# Fitting an antibody to gibberellin regulated protein

This site on gibberellin regulated protein, from flowering plants, poses a mixed chemical problem. Exposed aromatic rings lie beside lysines and other polar groups, so a binder must cover greasy surface without stranding charges. All structures and binding outcomes here were predicted from models of the complex, not measured.

Target: MLSEKAKELENPSGPIHKEGGEGSLTIGQCPAACNVRCSATSHKKPCLFYCNYCCNKCLCVPSGTYGHKEECPCYNNWKTQEGGPKCP

Starting antibody Fv: VH: EVQLLESGGGLVQPGGSLRLSCAASGFTISSYYMMWVRQAPGKGLEWVSGIAPSSSQTVYADSVKGRFTISRDNSKNTLYLQMNSLRAEDTAVYYCAYEDIDVDPDEFETIWGQGTMVTVSS VL: DIQMTQSPSTLSASVGDRVTITCRASQSVLELLAWYQQKPGKAPKLLIYKASSLASGVPSRFSGSGSGTEFTLTISSLQPDDFATYYCQQSFLYYTFGQGTKVEIK

Here is the predicted structure of the unmutated complex.
């Protein structure tokens, strides 16, 4: 269950976001993280657009080119109106 | 109908504090990216802070980091901006806004409140 | 930080004119760029998102183009309702607005 960011950030169990967890990126790291995330898709432009859109707000991108969205709850939980994933 | 209504602006001395409120109706604020944007009199727009949907992730412009705190109370469907250590350059109309972009179909929605005026002067 | 520079800062035009406003980003923002219209005493209104997509309810005389660092807002035939200030806004690295372009009646 997610709570306000300040409360979650005040009380992490270890180094904040040590392996790409919630809020683990600085904003300046989002483009590079998204370049990696979108490196395997043939639909690179839409992937980069939505990855950077989501990272701008979540400061987290899941590791690899696919899956691992549990690392980034903000990124993973963001859904379209039809219930599908918003963030690649 | 979707509506955002800011309140809590006013006149305050440098070094003082104010808490702005943004009451939302017609939608649930925890489902959307919410933000504060300000505009000094006769000047352009400046993004201040944002809070991510369904989480506690908050982000701040460098000009306000450490002095301002964005938060929301889901039980009251209300967004807040706690402003501490106010300076003359914080004088502005403060707008709350939300935005949302859909992937399929591709559509972008943004709604802004009417703004509330904050004046920081001796 | 990404700086957004609009040109011109002020533009005088007549009803019926074609108006072009440019926005330059200090580094690539991909297509994470929006255009807003603002009238005195009012909140900004979204015109264009994703560099070239027309927002719902916005007249088709408005169009946007560009990608990366150079973007253009065009009003094909200026109407009385279009006298306002226009802002570009990037959302690639947080948010930055351009300084604004005021479109005035000639």
């Amino acid at each position: 269950m997610l709570s306000e960011k300040a409360k979650e950030l005040e009380n992490p169990s270890g180094p904040i976001h040590k392996e790409g967890g919630e809020g683990s990126l600085t904003i300046g790291q989002c483009p590079a993280a998204c370049n990696v995330r979108c490196s395997a898709t043939s639909h690179k432009k839409p992937c980069l657009f939505y990855c950077n859109y989501c990272c701008n707000k979540c400061l987290c991108v899941p590791s690899g080119t696919y899956g691992h969205k549990e690392e980034c709850p903000c990124y993973n939980n963001w859904k379209t109106q039809e219930g599908g994933p918003k963030c690649p | 109908e979707v509506q955002l209504l800011e309140s809590g602006g006013g006149l305050v001395q440098p070094g003082g504090s104010l808490r702005l409120s943004c009451a939302a109706s017609g939608f649930t604020i925890s489902s959307y990216y919410m933000m504060w944007v300000r505009q000094a009199p006769g000047k352009g727009l400046e993004w201040v802070s944002g809070i991510a949907p369904s989480s506690s992730q908050t982000v701040y412009a460098d000009s306000v980091k450490g002095r301002f705190t964005i938060s929301r109370d889901n039980s009251k469907n209300t967004l807040y901006l706690q402003m501490n250590s106010l300076r003359a350059e914080d004088t502005a109309v403060y707008y709350c806004a939300y935005e949302d972009i859909d992937v399929d179909p591709d559509e972008f929605e943004t709604i802004w409140g009417q703004g509330t005026m904050v004046t920081v002067s001796s | 930080d990404i700086q957004m520079t609009q040109s011109p800062s002020t533009l005088s035009a007549s009803v019926g004119d074609r108006v072009t406003i440019t926005c330059r980003a200090s580094q690539s923002v991909l297509e994470l760029l929006a255009w807003y219209q603002q009238k005195p005493g009012k909140a900004p209104k979204l015109l264009i998102y994703k560099a070239s997509s027309l927002a719902s309810g916005v007249p088709s005389r408005f169009s946007g183009s560009g990608s990366g660092t150079e973007f253009t807002l065009t009003i094909s035939s200026l109407q009385p309702d279009d006298f306002a200030t226009y802002y570009c806004q990037q959302s690639f690295l947080y948010y930055t607005f351009g300084q604004g372009t005021k479109v005035e009646i000639k």

Numbering is sequential along each chain. Binder residues are marked heavy or light, and unmarked residues belong to the target.

## The heavy loops around Trp78 and Lys86

Round 1 combined heavy Y33H + heavy P53N + light L30F. Heavy Tyr33 had rested against Lys57 and Trp78, heavy Pro53 against Trp78, and light Leu30 had grazed Leu48 and Asn52. Predicted affinity decreased sharply from the start. The variant could not be placed reliably, so no contacts explained the loss.

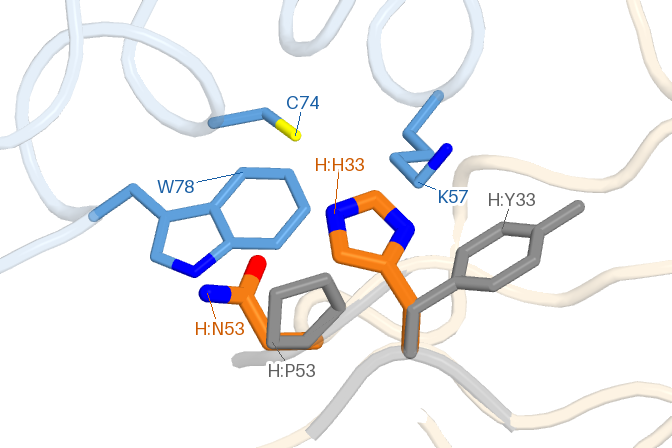
Heavy Y33H + heavy P53N, overlaid on the earlier pose near Lys57, Cys74 and Trp78, with old side chains gray, new ones orange and target residues blue. Throughout, dashed lines are the polar contacts of just the one model drawn; the description keeps to bonds found in a majority of the models.

Round 2 tried heavy V103F + heavy P105K in CDR-H3. The valine had contacted Tyr50 and Thr80, while the proline hardly reached Glu82. The pair scored above the start and became the current lead. In a shifted pose, heavy Phe103 met Pro46, Cys47, Tyr50 and Pro88 and formed a backbone hydrogen bond with Lys86, while heavy Lys105 made a salt bridge to Glu82. Either swap, or the shift itself, could have contributed.

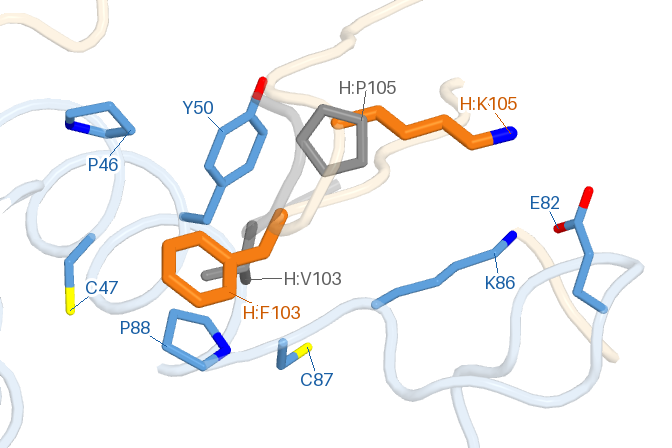
Heavy V103F + heavy P105K near Pro46, Tyr50, Glu82 and Pro88, with the old binder overlaid on the new pose.

Round 3 brought heavy S31N + heavy Y32D + heavy Q57N. The serine and tyrosine had only brushed Lys86, and the glutamine Lys57 and Cys58. Predicted affinity increased, and all three were kept. Heavy Asp32 formed a salt bridge with Lys86, heavy Asn57 hydrogen-bonded to the Lys57 backbone, and heavy Asn31 touched lightly around Trp78. Turning glancing contacts into specific polar ones probably helped.

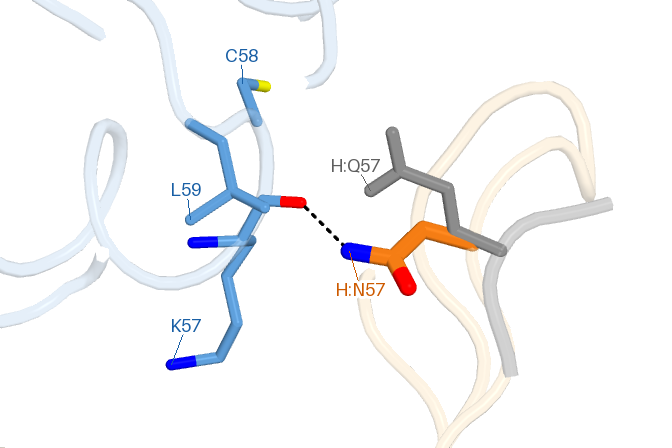
Heavy Q57N beside Lys57, Cys58 and Leu59.

## The Phe49 helix and its flanks

Round 4 paired heavy D104E + light L32F. The aspartate had no steady partner, and the leucine lay against Phe49 and Asn52. The variant scored below the current lead. Light Phe32 added Tyr53 and heavy Glu104 stayed unengaged, but contacts elsewhere disappeared, including the salt bridge from light Glu31 to Lys45. The larger ring may have displaced its neighbors.

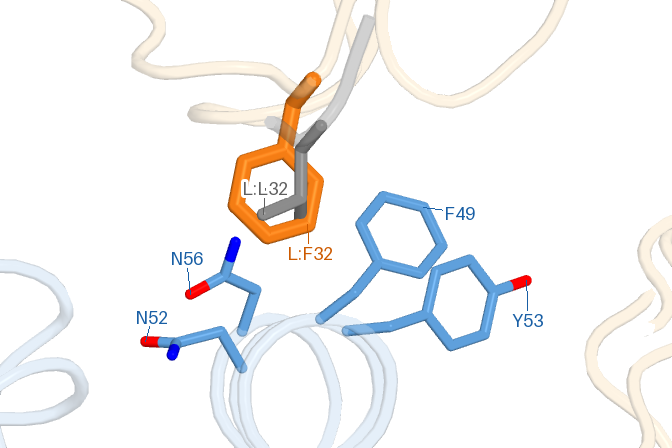
Light L32F beside Phe49, Asn52 and Tyr53.

Round 5 tested heavy P53F + heavy D106W. The proline had touched Trp78, while the aspartate sat against Pro46 and hydrogen-bonded to Tyr50. The pair was expected to hurt greatly. Heavy Phe53 met Cys74 and Asn77 instead, and heavy Trp106 spread over His43, Pro46 and Tyr50, bonding to the last through its backbone. Hydrogen bonds to Lys86 and Asn56 vanished elsewhere, suggesting a disturbed fit.

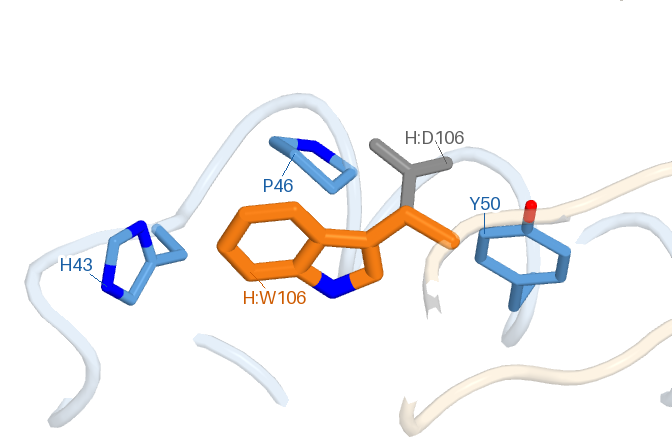
Heavy D106W near His43, Pro46 and Tyr50, with the old binder overlaid on the new pose.

Round 6 introduced heavy Y33K + heavy E107W + light E31Y. Heavy Tyr33 had covered Lys57 and Trp78, the heavy Glu107 backbone had bonded to Tyr50, and light Glu31 had paired with Lys45. Predicted affinity decreased steeply. No dependable pose emerged, so repulsion between the new lysine and Lys57 remained a guess.

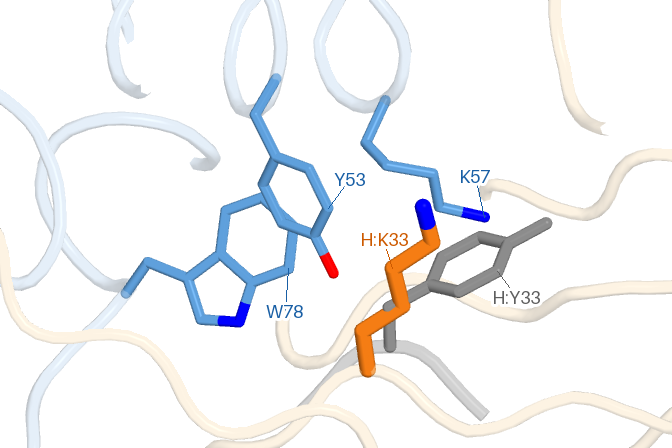
Heavy Y33K near Tyr53, Lys57 and Trp78.

Round 7 made the swaps heavy D32Y + heavy D106F + light K50I. The first aspartate had engaged Lys86, the second Pro46 and Tyr50, and the lysine Phe49. The result scored far below the current lead. Heavy Tyr32 lacked the salt bridge, heavy Phe106 reached His43 but held Tyr50 only through its backbone, and light Ile50 added Lys45. The extra packing apparently could not replace the two carboxylates.

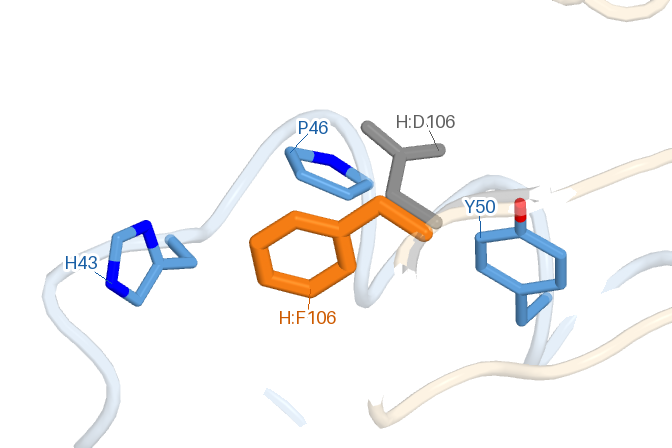
Heavy D106F beside His43, Pro46 and Tyr50.

## The Gln81 loop

Round 8 combined heavy T28K + heavy D32Y + heavy E99I. The threonine's backbone had bonded to Gln81, the aspartate to Lys86 and the glutamate to Tyr53. These swaps were expected to hurt severely. The complex could not be modeled with confidence, though removing two acids and adding a lysine plausibly suited this lysine-bearing surface poorly.

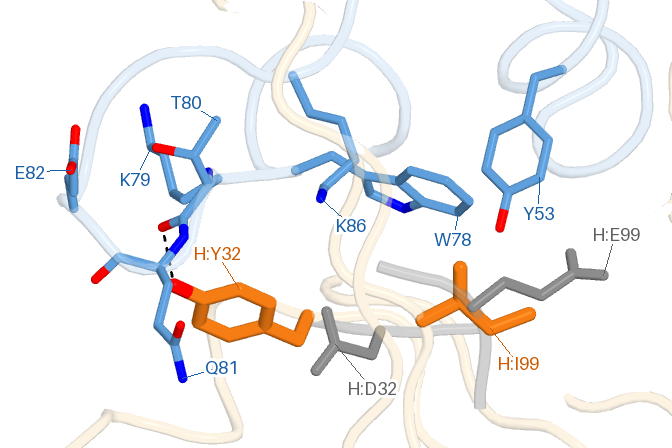
Heavy D32Y + heavy E99I near Tyr53, Trp78, Gln81 and Lys86.

Round 9 tried heavy D102W + light L30S. The aspartate had skimmed Tyr50, Thr80 and Lys86, while the leucine leaned on Pro31 and Asn52. Predicted affinity decreased greatly. Heavy Trp102 reached Thr80 and Glu82, but light Ser30 held nothing steadily and the neighboring salt bridge to Lys45 broke. Lost light-chain packing or added bulk in CDR-H3 could have been responsible.

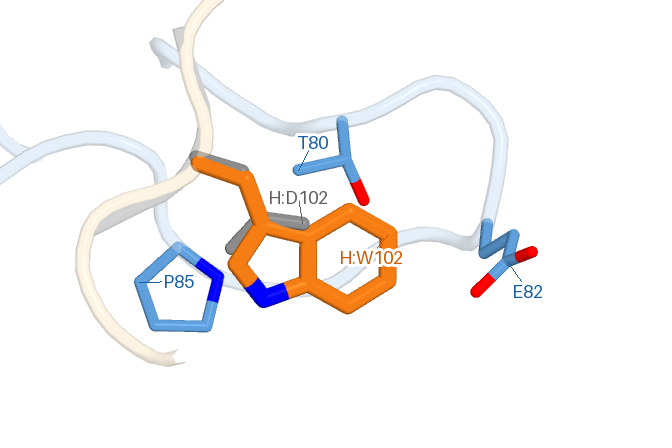
Heavy D102W beside Thr80, Glu82 and Pro85.

## The aromatic patches at Trp78 and Tyr50

Round 10 tested heavy P53Y + light S91I + light L93M. The proline had contacted Trp78, the serine's backbone Asn56, and the leucine Ile27. The set scored above the current lead and replaced it. Heavy Tyr53 kept Trp78 while adding Cys74 and Asn77, light Ile91 settled against Phe49 and Tyr53, and light Met93 stayed on Ile27. Broader coverage of nonpolar surface probably helped, though no swap was isolated.

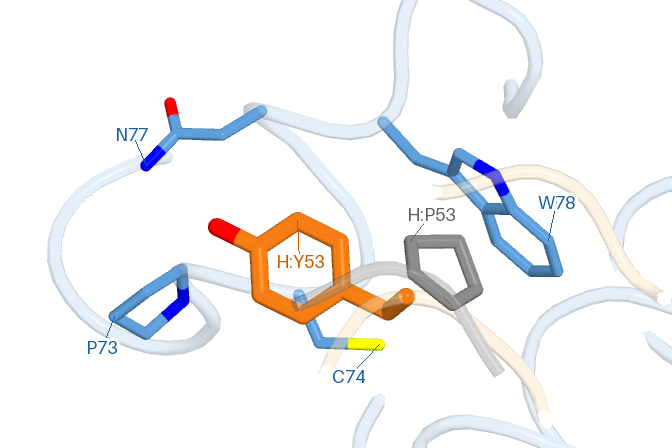
Heavy P53Y beside Pro73, Cys74, Asn77 and Trp78.

Round 11 paired heavy D32E + heavy D106G. Heavy Asp32 had bonded to Gln81 and Lys86, and heavy Asp106 still held Pro46 and Tyr50. Predicted affinity decreased sharply. Heavy Glu32 kept both partners, whereas heavy Gly106 retained only a backbone bond to Tyr50. The missing side chain, or a looser loop, seemed the likelier cause.

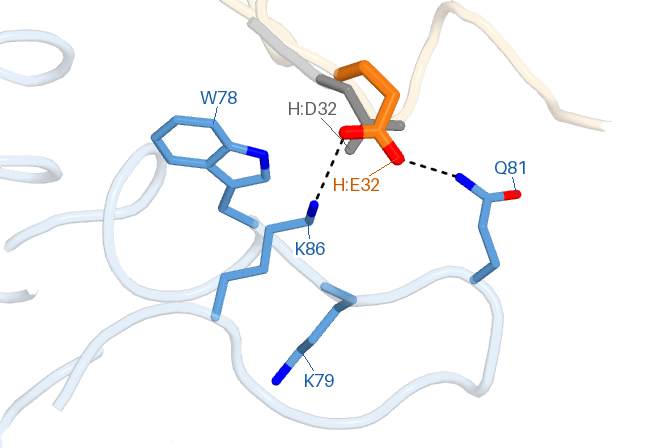
Heavy D32E near Gln81 and Lys86.

Round 12 brought heavy Y53S + heavy F103A + light E31D. The tyrosine had covered Cys74, Asn77 and Trp78, the phenylalanine had spanned Pro46, Cys47, Tyr50 and Pro88, and the glutamate had paired with Lys45. Predicted affinity was about unchanged, and the current lead stayed. Heavy Ser53 and light Asp31 made only faint contacts, but heavy Ala103 met Tyr50, Cys87 and Pro88 and made a backbone bond with Lys86. New packing by heavy Ile101 and heavy Phe108 may have compensated.

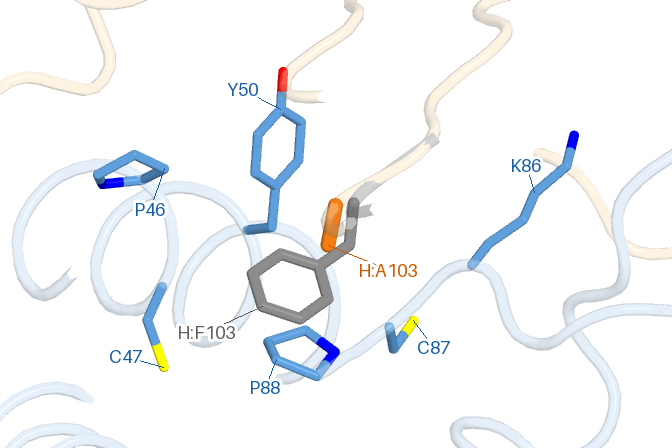
Heavy F103A among Pro46, Tyr50, Lys86, Cys87 and Pro88.

Round 13 tried heavy Y53Q + light S52A, replacing the same tyrosine and a serine without a steady partner. The variant scored about level and was not kept. Heavy Gln53 lay against Cys74 and Trp78 and bonded to the Cys74 backbone, while light Ala52 remained unengaged. A ring appeared unnecessary at heavy 53.

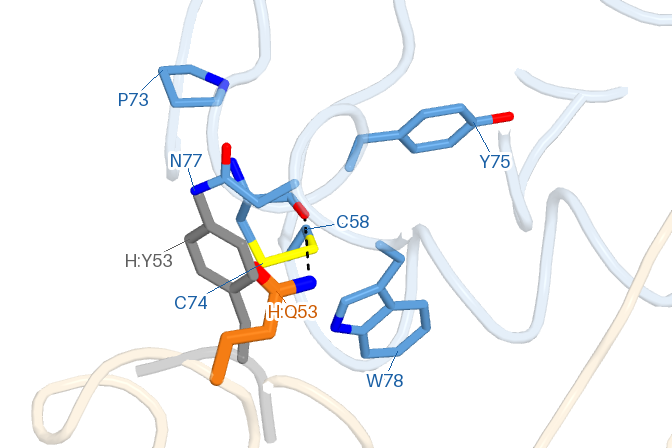
Heavy Y53Q near Cys74, Asn77 and Trp78.

Round 14 combined heavy N31W + heavy D102L + heavy D106F. Heavy Asn31 had held Trp78 by packing and a backbone bond, heavy Asp102 had touched Thr80 near the like-charged Glu82, and heavy Asp106 had engaged Pro46 and Tyr50. The set was expected to hurt badly. Heavy Trp31 met Asn77 instead, heavy Leu102 made little contact, and heavy Phe106 touched His43 and Pro46 without bonding to Tyr50. Lost hydrogen bonds probably outweighed any relief of repulsion.

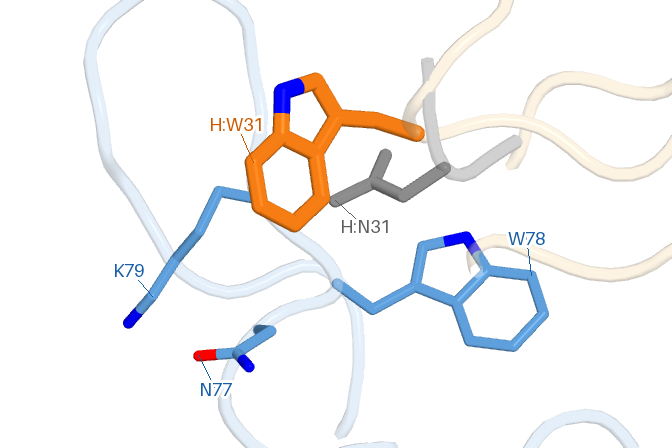
Heavy N31W beside Asn77, Trp78 and Lys79.

## Lys57 and the base of CDR-H3

Round 15 tested heavy Y33F + heavy E107L. The tyrosine had rested on Lys57, and the glutamate's backbone had bonded to Tyr50. Predicted affinity hardly moved, leaving the current lead in place. Heavy Phe33 covered Lys57 and Trp78, and heavy Leu107 preserved the backbone bond, suggesting that neither the hydroxyl nor the charge was essential.

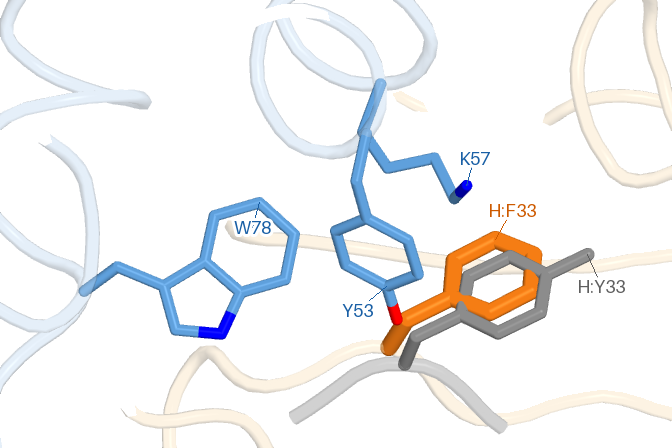
Heavy Y33F near Tyr53, Lys57 and Trp78.

Round 16 introduced heavy Y33H + light F92I + light Y95F. Both tyrosines had contacted Lys57, light Tyr95 with a hydrogen bond, while light Phe92 had covered Ile27 and Pro31 and bonded through its backbone to Asn56. The variant scored below the current lead. Heavy His33 touched Lys57 and Trp78, but light Ile92 kept only Pro31 and light Phe95 scarcely reached Lys57. Those light-chain losses offered a likely explanation.

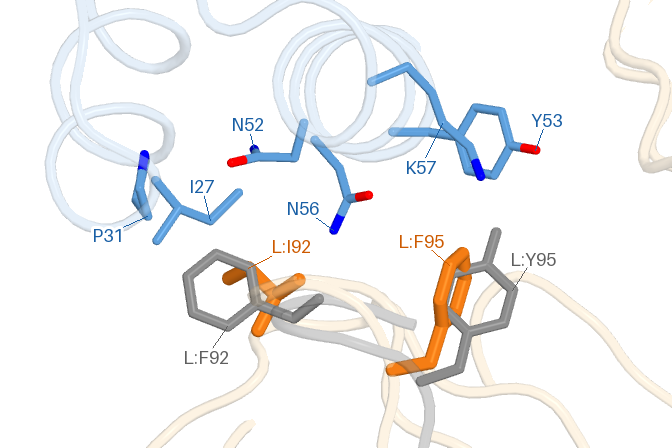
Light F92I + light Y95F near Ile27, Pro31, Asn56 and Lys57.

Round 17 tried heavy Y98F + heavy D100A + heavy F108L. The tyrosine had bonded to Gln81, the aspartate had paired with Lys86, and the phenylalanine had lain across Phe49 and Tyr53. Predicted affinity decreased. Both polar links disappeared and heavy Leu108 kept only Phe49, so any of these losses could have mattered.

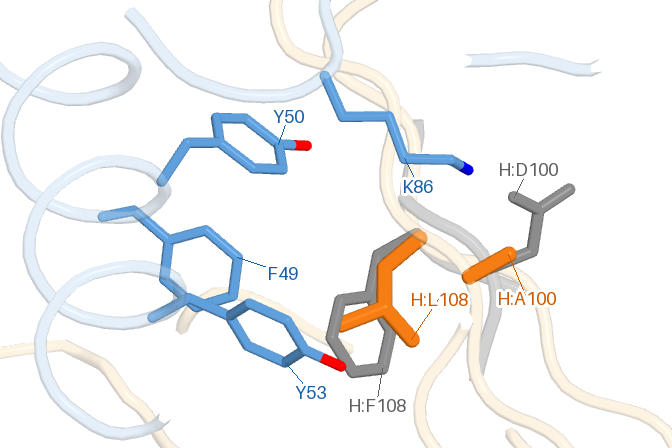
Heavy F108L + heavy D100A near Phe49, Tyr50, Tyr53 and Lys86.

## The whole interface

The best design came from round 10 and scored far above the start, with a confidently predicted interface. It carried heavy S31N + Y32D + P53Y + Q57N + V103F + P105K and light S91I + L93M.

Final design: VH: EVQLLESGGGLVQPGGSLRLSCAASGFTISNDYMMWVRQAPGKGLEWVSGIAYSSSNTVYADSVKGRFTISRDNSKNTLYLQMNSLRAEDTAVYYCAYEDIDFDKDEFETIWGQGTMVTVSS VL: DIQMTQSPSTLSASVGDRVTITCRASQSVLELLAWYQQKPGKAPKLLIYKASSLASGVPSRFSGSGSGTEFTLTISSLQPDDFATYYCQQIFMYYTFGQGTKVEIK

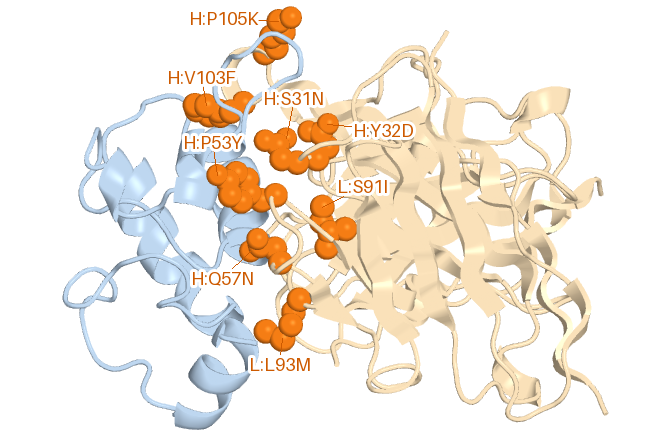
The final complex, with the target pale blue, the binder pale orange and side chains changed from the start as orange spheres.

Because swaps came in groups, preferences at single positions remained inferences. The predictions favored aspartates at heavy 32 and 100 facing Lys86, a lysine at heavy 105 facing Glu82, and hydrogen-bonding side chains at heavy 57, 98 and 99 and light 95. They also favored heavy Asp106 beside Tyr50: every variant that replaced it scored far lower.

Among these polar anchors, the predictions favored hydrophobic side chains at heavy 101 and 108 and light 32 and 91 over the helix bearing Phe49, Tyr50 and Tyr53, and at light 30, 92 and 93 toward Ile27 and Pro31. Tyrosine or phenylalanine suited heavy 33, while heavy 53, 103 and 107 allowed some latitude. The combinations to avoid stripped the acids facing Lys86, thinned the light-chain contacts, or put bulky aromatics at heavy 102 or 106.